# Minibinder variants against a PEBP-like protein

The starting design is a helical minibinder of 63 residues, set against a loop-rich surface of a PEBP-like protein from Sordariomycetes.

Target sequence: MWFTSVLSWALLGGLVAGQTPARFTPSVSKHLNVVYGNKAVNPPGTSFTKAETAQIPTFGLNETLTGTYLFIMIDLDVKLGAGARQPLLHAMIRDVKATGKTHASGFNILSSTQTGPASYFGPSPPVERPPYPHSYVFLLYEQPADFTVPASQRQTVSSRFNFNMAAFAQAAGLTVPLAGNYLNVTGV

Starting binder: MKFEDFNKGFKDYIKEIGENKDEFLKELKEEIKENGVEEVEDLDLDDEEDVDKLIELQFKFGI

Predicted complex (target, then binder):
Amino acid sequence: MWFTSVLSWALLGGLVAGQTPARFTPSVSKHLNVVYGNKAVNPPGTSFTKAETAQIPTFGLNETLTGTYLFIMIDLDVKLGAGARQPLLHAMIRDVKATGKTHASGFNILSSTQTGPASYFGPSPPVERPPYPHSYVFLLYEQPADFTVPASQRQTVSSRFNFNMAAFAQAAGLTVPLAGNYLNVTGV
Amino acid sequence: MKFEDFNKGFKDYIKEIGENKDEFLKELKEEIKENGVEEVEDLDLDDEEDVDKLIELQFKFGI
């Protein structure tokens, strides 16, 4: 079927590349600034090493921010044994707020005094044969009033394994993400 | 992340997969061995301490 709807969509709505991998849901078009040391995640999908990503990044947005935010990082590509690739929660940091500081590249820096409900741990993908880059997705959400990890989601947030962002967002009352990004790390 | 936190999360995951856990642990052991971690060969998957060691080897190998 020659239906031109795909072409029309590409011309009208598909011009802005997503900030997360196309296979990942939710999609997001707004860029989250993410910087490790002096290396920015730009463009989305830039390759990093385990060492470069060992500590929580500096992150933020270009606009002035007055709310409270939730910062989330997910490895999309964990494979245990013969199983399919599964998402693993690398960070969920609550009570993220504007610091009043501007990064040298011009964005307003966000941070939190909280380390949880899921503290940051850096990419540590295994050596695979053939080599397989893991994609690490970053998402920023507005944090709902009275936010807490929903009872239905406590196990997966605690264990980190098989973390379903869409299911978490629905259970927690999250809207669409404000911004996103991703990077790749290959085990060596 | 500390190994203790990883181990707890991994064991909770194993509980969730339920009746398939023995096959899962066997496949995990074989894949770690195939990636050159020879010491995994000596582990007895019926021994709780050896299952903890397998999980520790997975933690060191990466995820």

On binder helix 1, F6, F10 and Y13 gather around target F161. F10 also reaches target L80, Y13 hydrogen-bonds to target Q86, and E16 rests against target Q155. On helix 2, F24 and L28 cover target L80, while E31 hydrogen-bonds to the backbone of target G81. F61, on helix 4, lies against target P126. Both chain ends take part: M1 meets target F121 and R160, and I63 contacts target L88 while pairing its backbone with that of target S124.

All structures here are predictions, and every effect on binding is computed from them rather than measured.

## 1. G9D

G9D, in binder helix 1, is strongly disfavored by the calculation. The glycine just grazes target S159 and F161, and with aspartate the binder cannot be placed reliably. A charged side chain probably fits badly so close to the target's aromatic ring. The starting design remains the baseline.

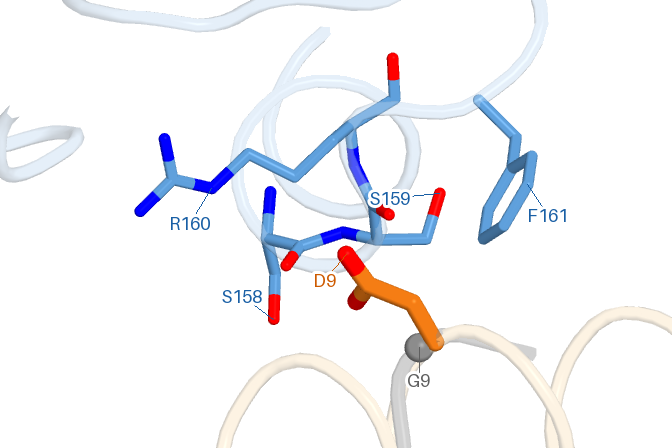
G9D laid onto the earlier pose, with the old side chain gray, the new one orange and target S158, S159, R160 and F161 blue. Only one of the repeated predictions is pictured each time, with dashes for its possible hydrogen bonds; the description keeps to bonds found in a majority of the models.

## 2. F61Q

F61Q, in helix 4, gives a predicted gain and joins the baseline. Phenylalanine lies against target P126, whereas glutamine only brushes P125, P126 and V127. The lighter contact does not itself explain the gain, though a flexible polar side chain may be easier to accommodate beside this loop.

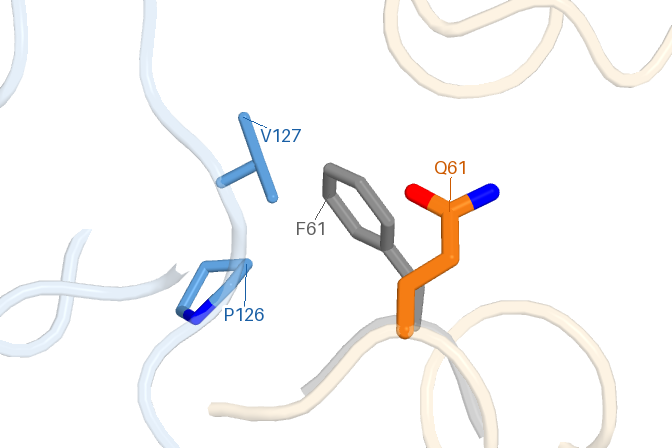
F61Q beside target P126 and V127.

## 3. E27Y

With E27Y, computed binding goes down sharply. The helix 2 glutamate skims target G81 and A82, and tyrosine settles more firmly against A82. That added contact does not account for the loss, which may reflect the cost of replacing a well-solvated charge with a bulky ring.

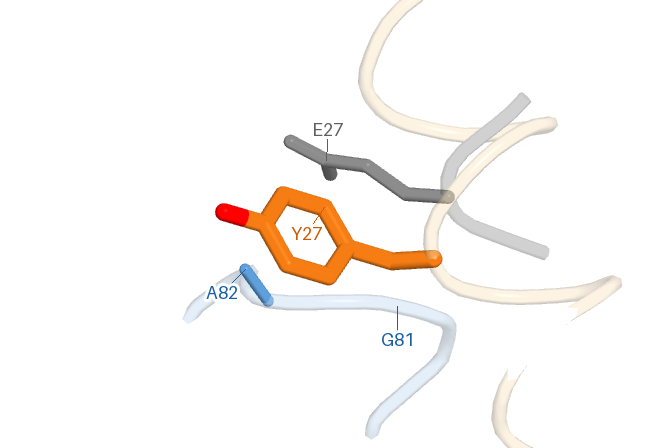
E27Y next to target G81 and A82.

## 4. I63A

I63A, at the binder's C-terminus, makes a much poorer predicted binder. Alanine keeps the contact with target L88 and the backbone pairing with S124, and its backbone gains hydrogen bonds to target H90 and Y136. These apparently cannot make up for the smaller hydrophobic side chain.

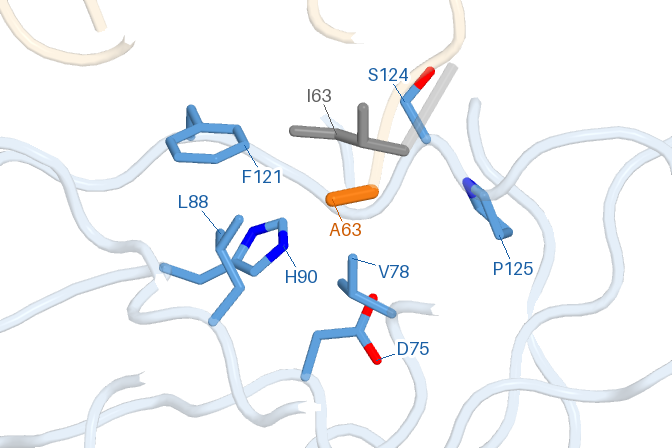
I63A among target V78, L88, H90, F121 and S124.

## 5. F24Y

F24Y is expected to reduce affinity. Phenylalanine on helix 2 sits against target L80, but tyrosine hardly reaches it, and binder Y13 loses its hydrogen bond to target Q86. The added hydroxyl may draw the ring away from its nonpolar partner.

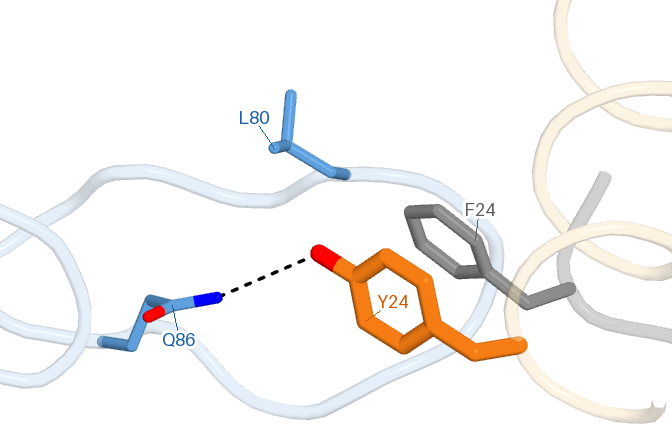
F24Y with target L80 and Q86.

## 6. G9V

G9V brings a large predicted loss. Where glycine makes only glancing contact, valine presses against target R160 and F161, and binder D12 and E16 gain hydrogen bonds to target S158 and S159, respectively. However, F6 leaves target F161, F10 leaves target L80, and Y13 loses its bond to target Q86. The branched side chain seems to lever the aromatic residues of helix 1 out of place.

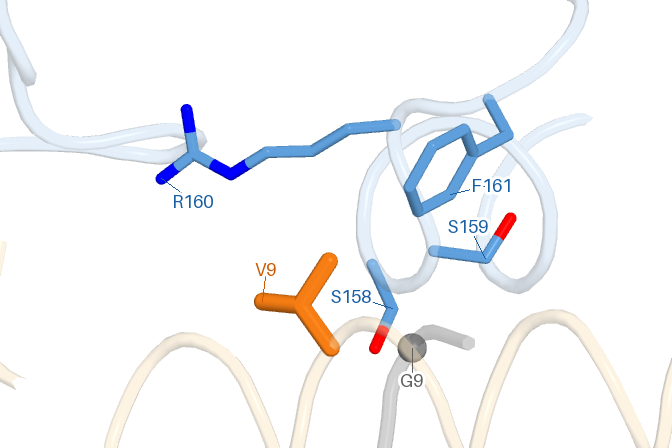
G9V facing target S158, S159, R160 and F161.

## 7. E27F

The calculation strongly disfavors E27F. Phenylalanine skims target G81 and A82 just as glutamate does, so the contacts offer no explanation. Since tyrosine fares similarly, the likely cause is something both share, such as ring bulk or the missing charge.

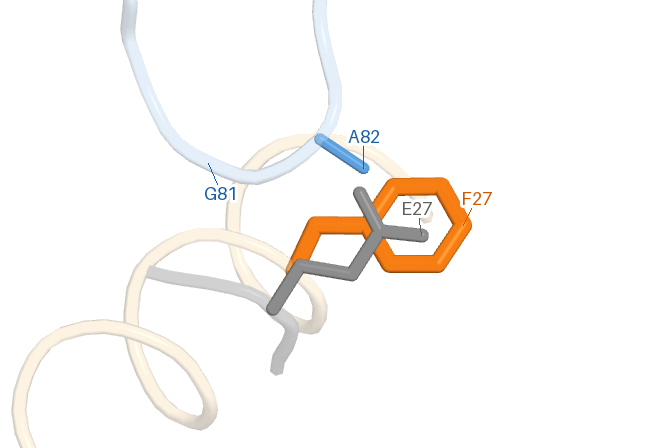
E27F near target G81 and A82.

## 8. I63L

Computed binding falls steeply with I63L. Leucine retains the contact with target L88 and the backbone bond to S124, and extends to V78 and F161, with a further backbone bond to H134. Elsewhere, binder E31 forms a salt bridge with target K79, and Q61 closes on target P126. These additions leave the loss unexplained, a reminder that a busier interface need not be favored.

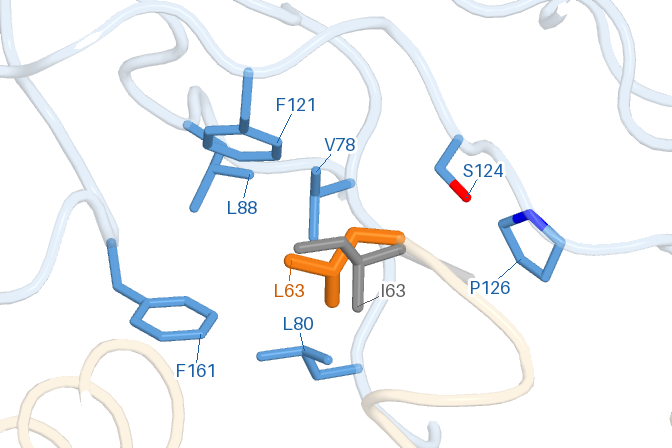
I63L amid target V78, L88, S124 and F161.

## 9. F10Y, K15E, Q61Y and G62M

Together, F10Y, K15E, Q61Y and G62M yield a poorer predicted binder. Y10 keeps the old ring's contacts with target L80 and F161, and position 15 stays off the interface. Positions 61 and 62 engage more closely, with the Y61 backbone bonding to target S124 and M62 resting on target P126.

The binder also moves. Y13 loses its bond to target Q86, Q58 leaves target L80, and E31 approaches the like charge of target E128. That rearrangement plausibly outweighs the new contacts, but no single mutation can be blamed.

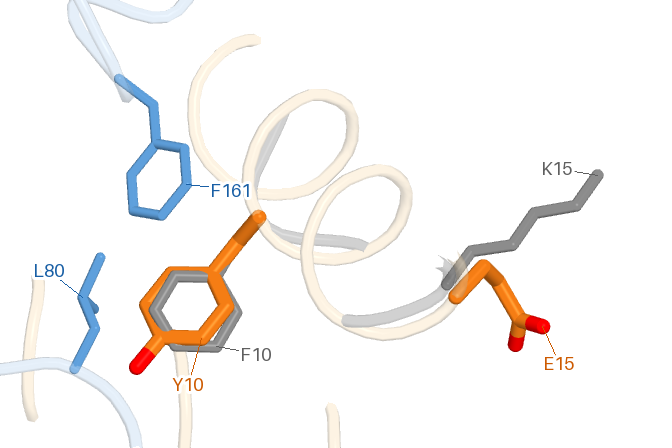
F10Y and K15E with target L80 and F161, the old binder laid onto the new pose.

## 10. I55F

I55F, in helix 4, produces a predicted loss. Neither side chain has a consistent partner on the target, yet helix 1 rearranges: F6 gains target L88 and R160, D12 bonds to target Q155, and Y13 loses target Q86 and F161. The larger residue may act indirectly, by altering how the binder's helices fit together.

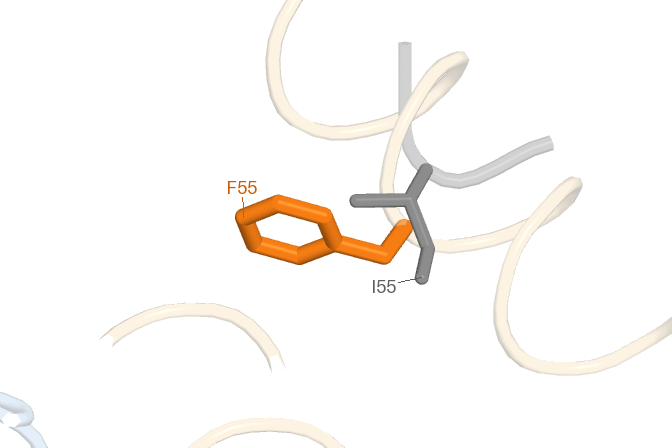
I55F, with no target residue near enough to be drawn.

## 11. G9F, Y13F, Q61Y and I63F

The combination of G9F, Y13F, Q61Y and I63F is heavily disfavored by the calculation, and no dependable binding arrangement emerges. It removes the hydroxyl available to bond with target Q86 and puts rings at positions near target F161, P126 and L88. Crowding at position 9 would fit the earlier steps, but the effects cannot be separated.

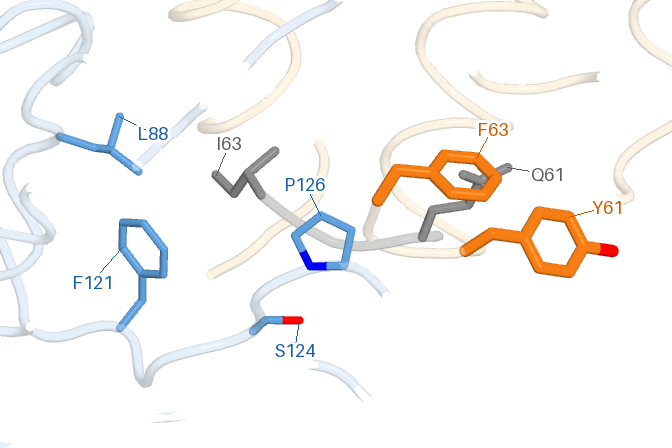
I63F and Q61Y laid onto the earlier pose, with target L88, F121, S124 and P126.

## 12. Q58N

Q58N is expected to reduce affinity greatly. The helix 4 glutamine leans against target L80, and with asparagine the placement of the binder becomes uncertain. The amide is retained on a side chain one methylene shorter, which suggests that reach matters here.

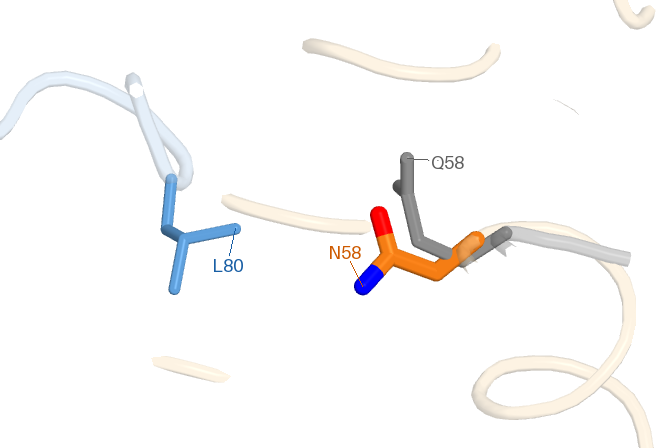
Q58N and target L80.

## 13. E31H

Computed binding goes down with E31H. Glutamate on helix 2 hydrogen-bonds to the backbone of target G81, whereas histidine only grazes target V127. Binder F10 loses target F161 and Y13 loses its bond to target Q86. New contacts from F6, D12 and F24 to target L88, Q155 and G83, respectively, appear not to compensate.

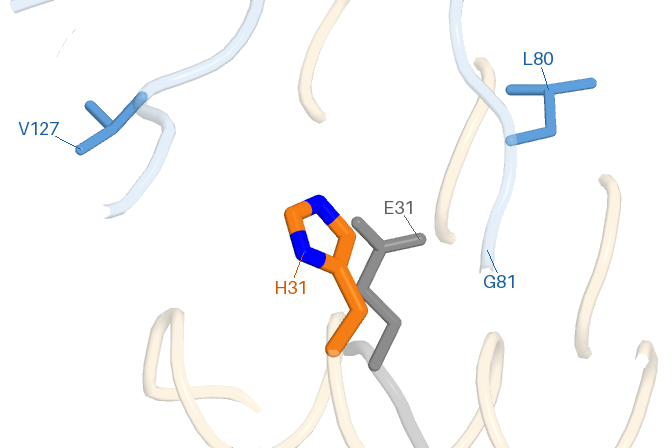
E31H with target L80, G81 and V127.

## 14. G9P, E31N, Q61Y and I63F

A large predicted loss follows from G9P, E31N, Q61Y and I63F. The modelled complex is too uncertain to show what becomes of the old contacts with target G81, L88 and S124. Proline lacks a backbone NH and could distort helix 1, although any of the mutations may contribute.

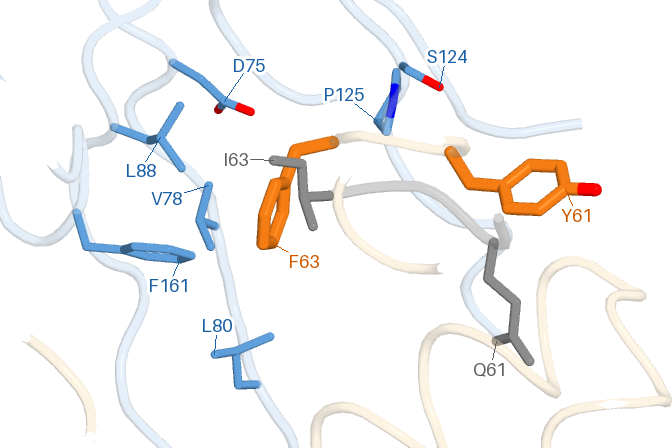
I63F and Q61Y with target V78, L80, L88, S124 and F161.

## 15. G9P, F10Y, Q61Y and I63A

G9P, F10Y, Q61Y and I63A make a far poorer predicted binder, with no reliable position on the target. I63A, beside target L88, is already strongly disfavored alone, and proline may disturb the helix that faces target F161. The individual shares remain unknown.

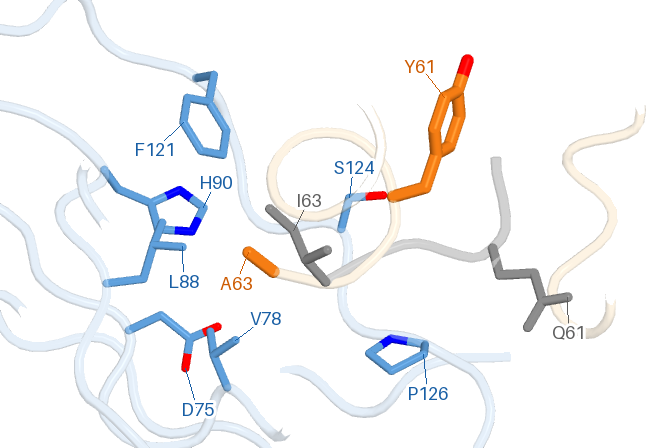
I63A and Q61Y with target L88, H90, F121, S124 and P126.

## 16. F24I, E31D, E34R and I63L

The set F24I, E31D, E34R and I63L is favored by the calculation and joins F61Q in the baseline. Position 24 trades target L80 for A82 and G83, and the shorter D31 gives up the hydrogen bond to target G81. R34 lies against target R129, where glutamate has no lasting contact. L63 preserves the interactions with target L88 and S124.

On helix 1, D5 gains target S158, K8 gains target Q155, and Y13 moves its hydrogen bond from target Q86 to the A84 backbone. The credit belongs to the whole set. Because I63L alone is a large predicted loss, its effect probably depends on the accompanying changes in helix 2.

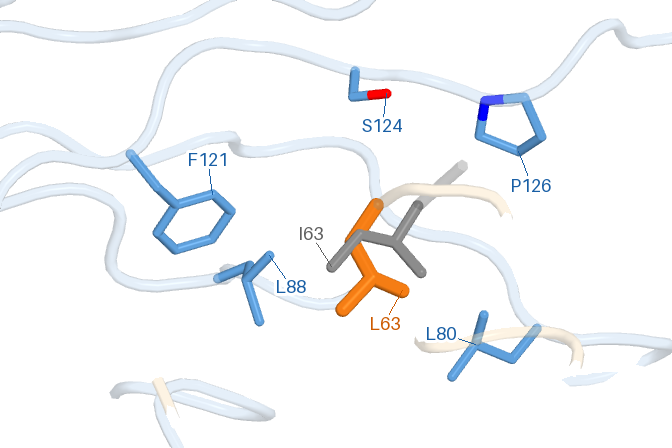
I63L with target L80, L88, F121, S124 and P126.

## 17. N35W

N35W is expected to enhance affinity and is carried forward. Asparagine on helix 2 only brushes target P126 and V127, while tryptophan lies against P126 and hydrogen-bonds to the V127 backbone. An indole plausibly suits this loop because it offers a flat face for proline and an NH for a carbonyl. Binder L28 and L63 also gain target G81 and V78, respectively, while D5 releases target S158 and Y13 loses its bond to target A84.

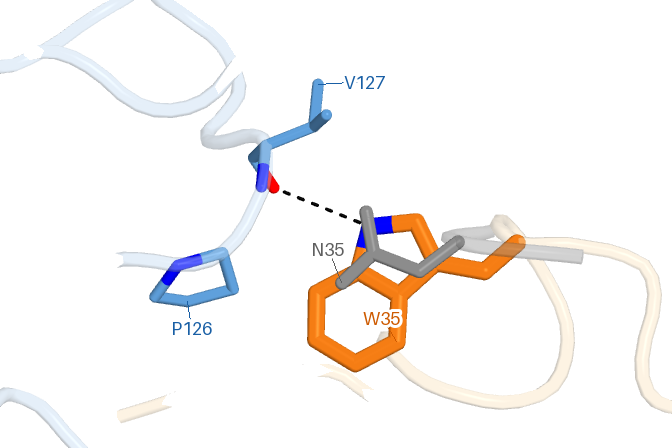
N35W beside target P126 and V127.

## The resulting design

The best design in the series carries F24I, E31D, E34R, N35W, F61Q and I63L. It is a far better predicted binder than the start, and its interface is modelled with confidence.

Final binder: MKFEDFNKGFKDYIKEIGENKDEILKELKEDIKRWGVEEVEDLDLDDEEDVDKLIELQFKQGL

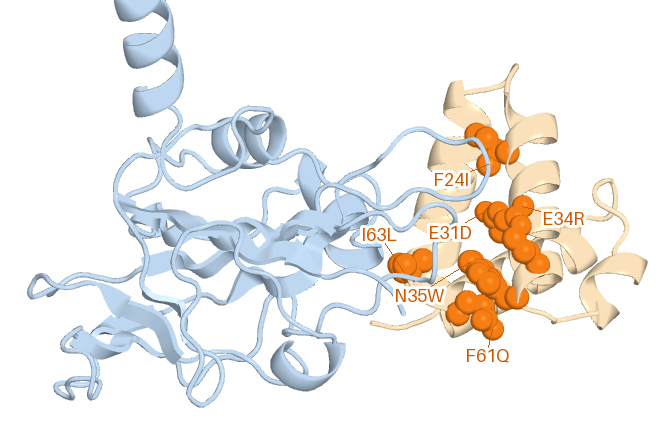
The whole final complex, with the target pale blue, the binder pale orange and the side chains that differ from the start as orange spheres.

## What this target wants from a binder

The predictions favor a hydrophobic clasp around target L80 and F161. The binder supplies aromatic rings at 6, 10 and 13, supported by L28 and the full length of Q58. Glycine is preferred at 9 over both aspartate and valine, probably because it lets helix 1 sit close.

At the chain ends, binder M1 covers target F121 and R160, and residue 63 contacts target L88 while pairing with the S124 backbone. The calculation favors a large aliphatic side chain at 63: isoleucine with the original helix 2, or leucine in company with I24, D31 and R34. Around target P126, it favors tryptophan at binder position 35 and glutamine over phenylalanine at 61.

The changes to avoid, according to the predictions, are added bulk at binder position 9, aromatic rings at 27 or 55, tyrosine at 24, histidine at 31, and shortened side chains at 58 or 63. Extra contacts alone are a poor guide, particularly when they come at the expense of the aromatic contacts with target L80 and F161.